User: An arginine sits among histidines at this site on the target, 5-hydroxyisourate hydrolase. What suits an antibody Fv facing it?

Target: MKNNPITTHVLDTSLGKPASGITIELLVQQDNKWRLLSSAVTNEDGRITDWQDNTWYQEKVDEQLFGTYKIVFLLEPYWQQQNLTAFYPSVDINFKLEDTRHHHIPLLLSPYGYSTYRGS

Starting Fv: VH: QVELVQSGAEVKKPGESLKISCKGSGYTSKIIKYGWVRQAPGKGLEWMGEILEFILWQEYSPSFQGQVTISADKSISTAYLQWSSLKASDTAMYYCARTDDDILALDYWGQGTLVTVSS VL: DIALTQPASVSGSPGQSITISCTGTSSDFGQDLYISWYQQHPGKAPKLMIYEDTYRPSGVSNRFSGSKSGNTASLTISGLQAEDEADYYCSSTNISKSYTVFGGGTKLTVL

Structure prediction before any mutation:
């Protein structure tokens, strides 16, 4: 059993808490097109346990996973549940997977701003 | 370089309150967590809980939930561990440790604060 | 809660390899839990030796290696040296909740 190689953490910086119930889609670039790999939903801590379909990494050698990925945060239902007007209906973050370490893609989220970063 | 400097040793009596501190400096990440770890004399390490500095979100070990308060002041990069009423069994070394959100481990440790609670 | 069981002590001679085990008591051990290992010399703060089951931080000797299989994680120290005499703790962190647990610790004696 391999550990999940791509993780996230969604933090609502305007409310000062983790953002629960965010649907997240993971895509990989193949032949200059995006192919959907799987989806997940953030839990009460704003994280995901695993992707709904994990065969894309469980059935591969780690180096076979190298490539360009996109993680898509579908935010509109989250804003609607909060009765908020917000600028971002979704956020797309492109990143490269180029080594065998786990890759963590956080989203620091507010109605009119967001940020992400790669840690050390 | 990352550095965690803890407040000095404390000698207290049962029933007294106490707040100890841990000041971080050096490499700055947006998602930083400060953890607190207890070590009673001659005993092992016990994770007490943590605080996610950026949004001031705490997580406690079940063994310590309601026993201590973890807080932070991000304007001065300082985390705190606080008791409202100390017991003799609180005598221990207390370490703070830092963790990044993308490294699920306690990679930097303070020097420890010895708390002695005796009549 | 996950409990981590370590042997109370292990020993070895200089130049030998030794292994310290860390066994979980929960069926959740292994998949959603990352294992770290810490070294603690007397009177000192712990030092991170292994994180995410197998990775070494910069500056940690490659004589230290970690592994995880089933409900057991292991720290292996090859080419044992006198300076390796210390207490060693495993810990688990749940990647879903950022919840951390330490094992009871293992005293390594270098004979």

Model: The starting model pairs that arginine, R47, with heavy-chain D101, beside a nonpolar target patch of L11, L108 and Y117. All structures and effects here are computed, and none is confirmed by experiment. Numbering is sequential along each chain, and residues without a chain label are the target's.

User: What does heavy-chain L52F do in the first round?

Model: Predicted binding is about the same, so the start remains the incumbent, the best design so far. Leucine in CDR-H2 rests against L11. The larger ring also reaches L108, but heavy-chain D101 loses its hydrogen bond to H104.

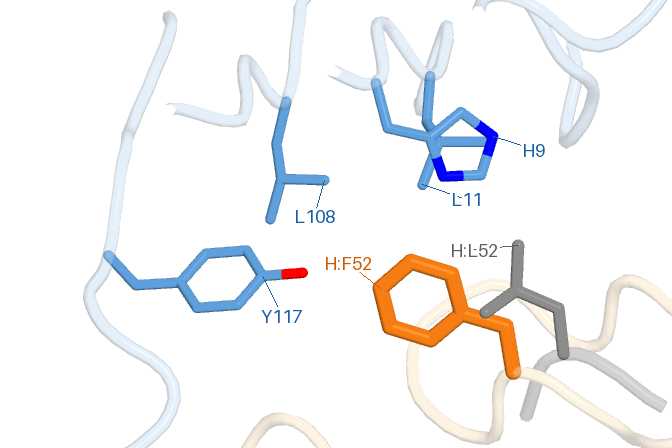
Heavy-chain L52F near L11 and L108, with the old side chain gray, the new one orange and target residues blue. Each close-up shows one of several predicted models, with close polar atoms joined by dashes; the description keeps to bonds found in a majority of the models.

User: And light-chain S96L?

Model: Computed binding goes down sharply. This CDR-L3 serine hydrogen-bonds to T49 and, through its backbone, to N43. The variant cannot be placed reliably, perhaps because leucine adds bulk and removes a hydroxyl at a polar spot.

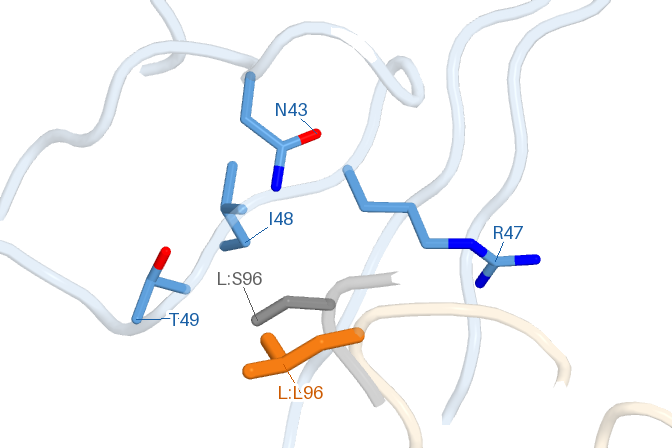
Light-chain S96L beside N43, R47 and T49.

User: What about heavy-chain L52N?

Model: It is predicted to bind far worse, with no dependable pose. Leucine and phenylalanine both cover L11, which suggests that a polar amide is a poor partner for that hydrocarbon surface.

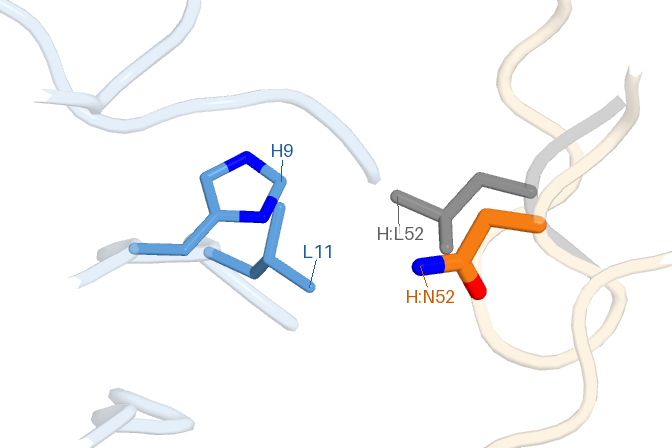
Heavy-chain L52N with H9 and L11.

User: How does heavy-chain I55T + light-chain Y55M fare?

Model: The pair is strongly disfavored by the calculation. The isoleucine nestles among L11, T13, G16 and K17, while the tyrosine lies against R101 and hydrogen-bonds to the T100 backbone. The variant's placement is uncertain, and either substitution could be responsible.

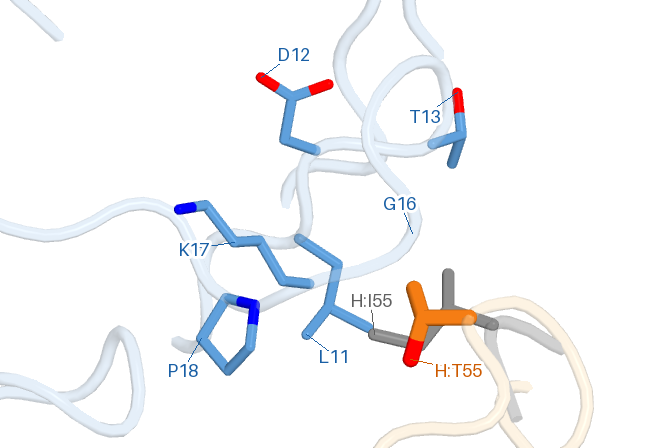
Heavy-chain I55T among L11, T13, G16 and K17.

User: Light-chain Q31N?

Model: Computed binding hardly moves. Either amide touches M1, so the shorter side chain seems sufficient. Light-chain K68 gains a hydrogen bond to N3, but the incumbent stays.

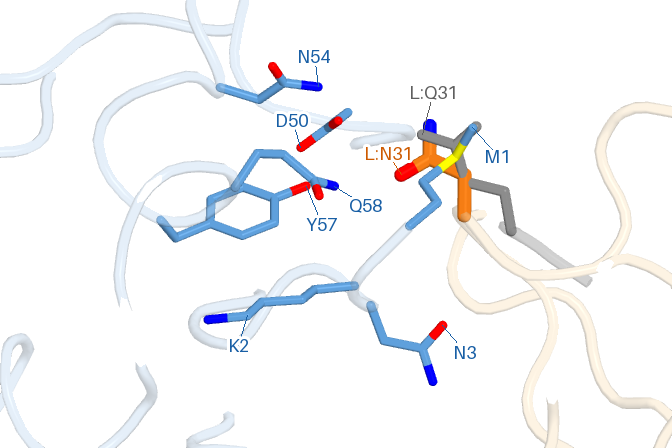
Light-chain Q31N near M1 and N3.

User: What happens with heavy-chain K30P+F54L?

Model: Predicted binding is stronger, and this becomes the incumbent. Proline lies against Y117 as lysine does, while leucine keeps phenylalanine's contact with L108 and gives up T13. Proline may stiffen CDR-H1, or leucine may fit more easily, but their effects cannot be separated.

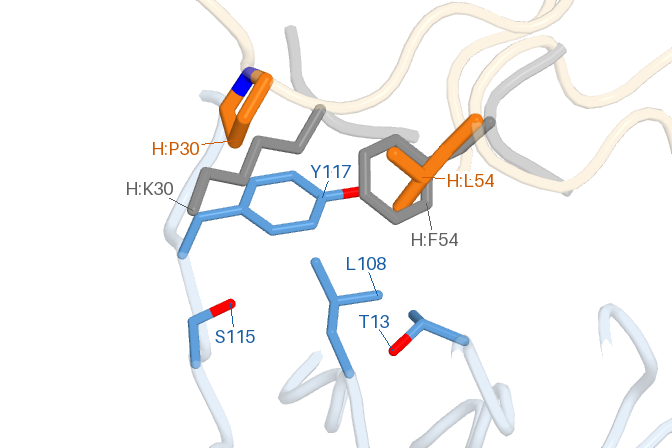
Heavy-chain K30P+F54L with T13, L108 and Y117.

User: And heavy-chain I55Y?

Model: It is predicted to bind much worse than the new incumbent, and no trustworthy pose emerges. Isoleucine fits against L11, T13, G16 and K17, where a phenol ring may find too little room.

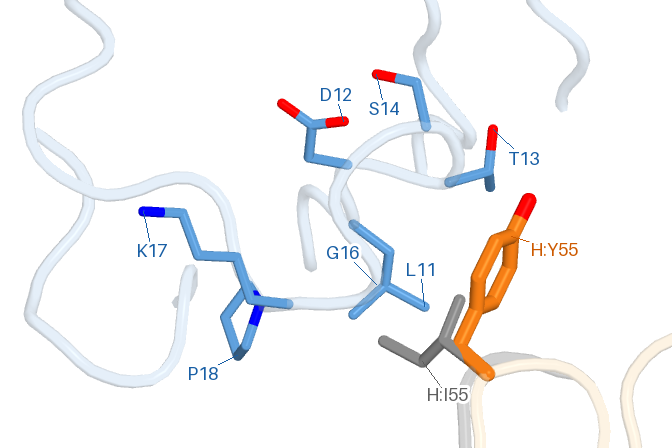
Heavy-chain I55Y laid onto the earlier pose, near L11, G16 and K17.

User: What of heavy-chain D102E + light-chain Q31D?

Model: Predicted binding stays level, so neither is kept. In CDR-H3, glutamate retains the hydrogen bond to the G119 backbone, trades a salt bridge with R118 for packing, and bonds to H102 through its own backbone. The light-chain position loses its current hydrogen bond to Q58 and only grazes T49.

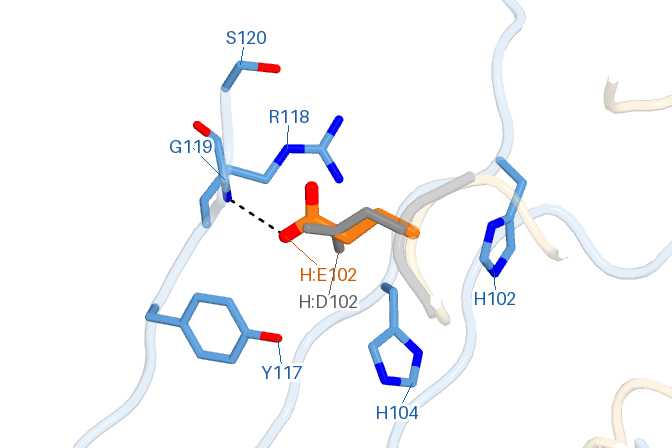
Heavy-chain D102E beside H102, R118 and G119.

User: Heavy-chain L54W+D101Y?

Model: Computed binding goes down steeply, leaving the pose unresolved. The leucine covers L108, and the aspartate pairs with R47 while touching H104. Crowding by either ring or loss of the negative charge could explain it.

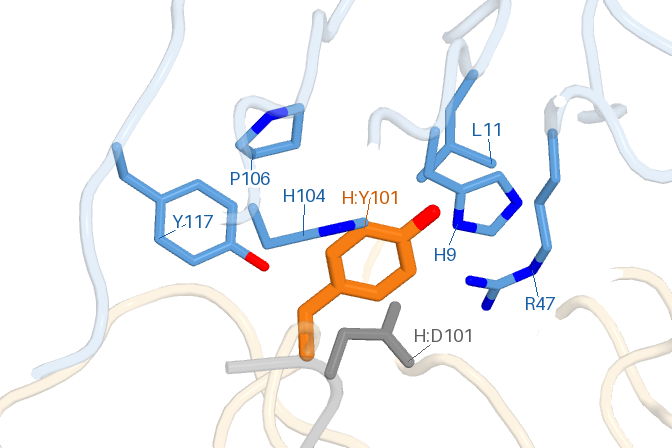
Heavy-chain D101Y laid onto the earlier pose, near H9, R47 and H104.

User: How about light-chain L33S?

Model: It is favored by the calculation and joins the incumbent. Both residues bond to N3 through the backbone, so the benefit is probably indirect. Serine may let CDR-L1 settle differently, since light-chain Q31 gains packing and a backbone hydrogen bond with N3. Heavy-chain I55 also shifts from T13 to P18.

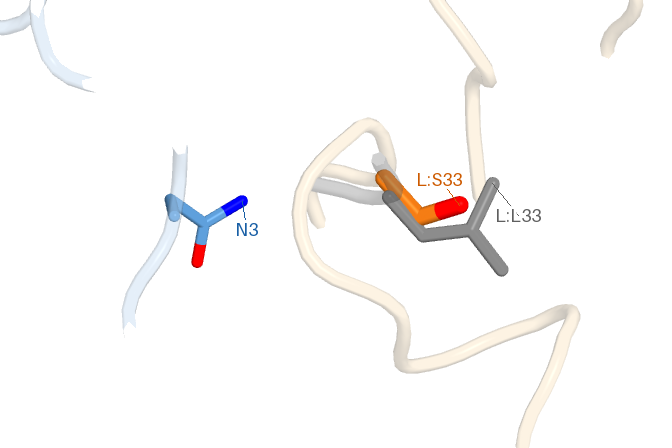
Light-chain L33S next to N3.

User: And light-chain I95W?

Model: Predicted binding is essentially unchanged, and isoleucine stays. Tryptophan keeps the backbone hydrogen bond to R47 and adds packing against T7 and R47. Losses elsewhere may offset that, including the salt bridge from heavy-chain D102 to R118.

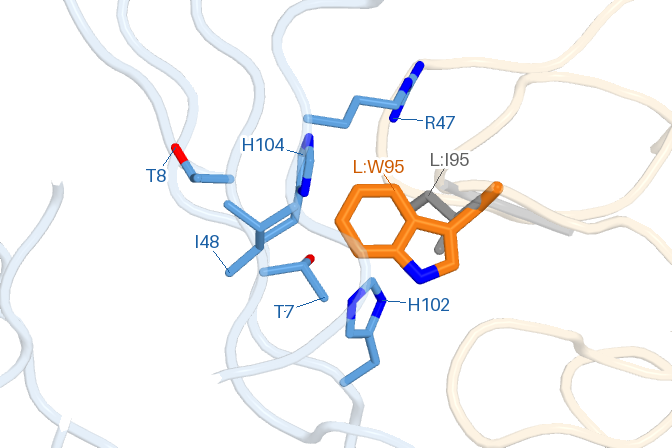
Light-chain I95W with T7 and R47.

User: What does light-chain Y34T do?

Model: Predicted binding is weaker. Tyrosine spans N3 and H102 and hydrogen-bonds to the N4 backbone. Threonine, apparently too short, makes no lasting contact, and light-chain Q31 also lets go of N3.

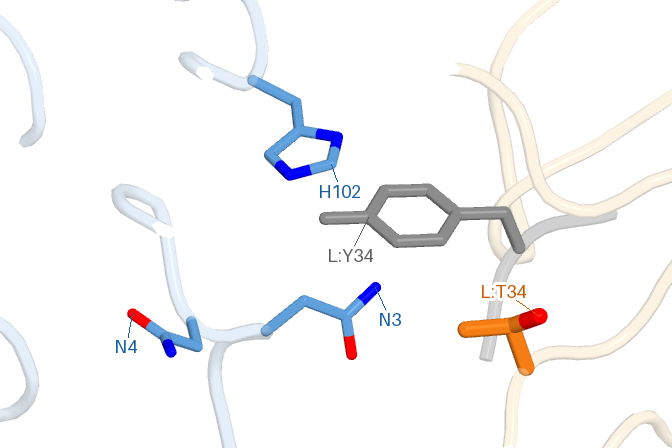
Light-chain Y34T near N3, N4 and H102.

User: Light-chain D32N?

Model: Computed binding holds steady, so the incumbent stands. Aspartate only brushes N3 and T49. Asparagine can donate a hydrogen bond and forms one with the T49 backbone, but light-chain Q31 loses its packing against D50.

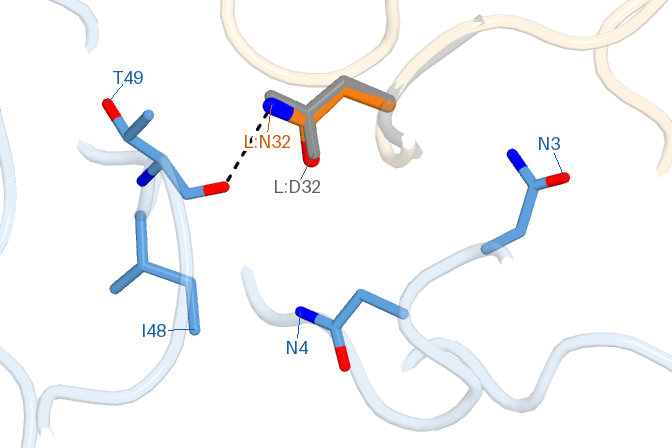
Light-chain D32N beside N3 and T49.

User: What about light-chain Y34R?

Model: Computed binding goes up, and arginine is carried forward. It preserves tyrosine's contacts with N3, H102 and the N4 backbone, plausibly because it too is long and donates hydrogen bonds. Elsewhere, light-chain D53 bonds to N3 and the heavy-chain D102 backbone to H102, while light-chain Q31 and light-chain S33 lose backbone bonds to N3. These exchanges do not fully explain the gain.

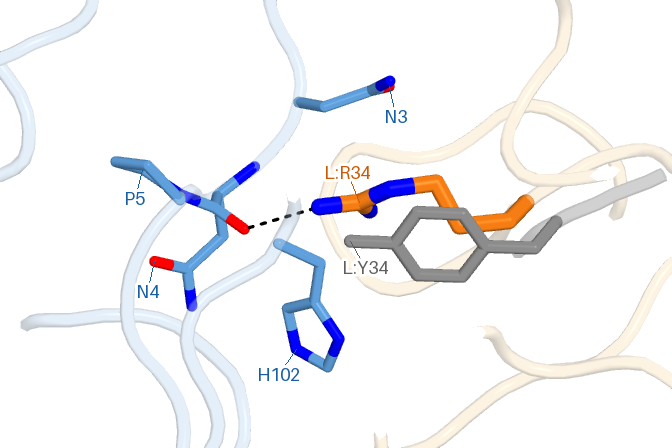
Light-chain Y34R with N3, N4 and H102.

User: And heavy-chain I55L?

Model: It is predicted to bind far worse. Isoleucine now touches G16 and K17, and leucine keeps both while adding L11, so the contacts do not account for the drop. Where the side chain branches may matter.

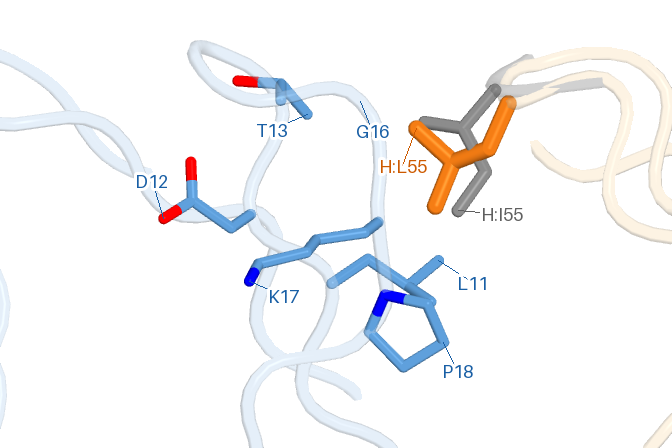
Heavy-chain I55L among L11, G16 and K17.

User: How does light-chain E52Y+I95L fare?

Model: It is disfavored by the calculation. Tyrosine still engages H102 and gains a backbone bond to N3, but gives up glutamate's salt bridge with R101. Leucine touches T49 where isoleucine meets T7 and H104, and light-chain S96 loses its N43 bond and T49 packing. Either substitution may carry the cost.

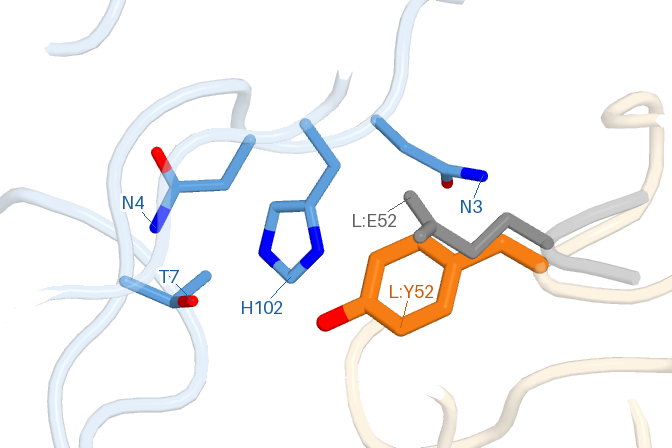
Light-chain E52Y near N3 and H102, with the old binder laid onto the new pose.

User: Which design comes out best, and what does this target want?

Model: The best combines heavy-chain K30P+F54L with light-chain L33S+Y34R. It is predicted to bind far better than the start, with a confidently modelled interface.

Its sequence: VH: QVELVQSGAEVKKPGESLKISCKGSGYTSPIIKYGWVRQAPGKGLEWMGEILELILWQEYSPSFQGQVTISADKSISTAYLQWSSLKASDTAMYYCARTDDDILALDYWGQGTLVTVSS VL: DIALTQPASVSGSPGQSITISCTGTSSDFGQDSRISWYQQHPGKAPKLMIYEDTYRPSGVSNRFSGSKSGNTASLTISGLQAEDEADYYCSSTNISKSYTVFGGGTKLTVL

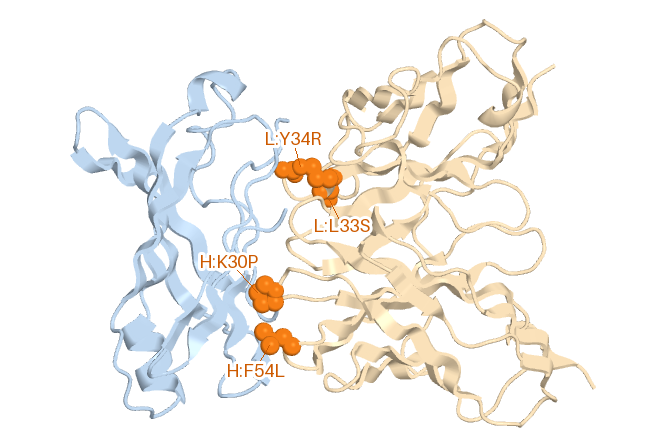
The whole final complex, with the target pale blue, the binder pale orange and side chains that differ from the start as orange spheres.

The predictions favor nonpolar cover for the hydrophobic patch: heavy-chain L52 or phenylalanine on L11, heavy-chain I31 on L108 and Y117, and the jointly introduced heavy-chain P30 and heavy-chain L54. Beside G16 and K17 they favor heavy-chain I55, where even leucine is costly.

Around that patch, the favored design keeps acids facing arginines: heavy-chain D101 at R47, heavy-chain D102 at R118 and light-chain E52 at R101, although none is varied alone. The calculation also prefers a long hydrogen-bond donor at light-chain 34, between N3 and H102, and serine over leucine at light-chain positions 33 and 96.

The changes to avoid, as predicted, are a polar amide at heavy-chain 52, a different shape at heavy-chain 55, a short side chain at light-chain 34 and nonpolar bulk at light-chain 96.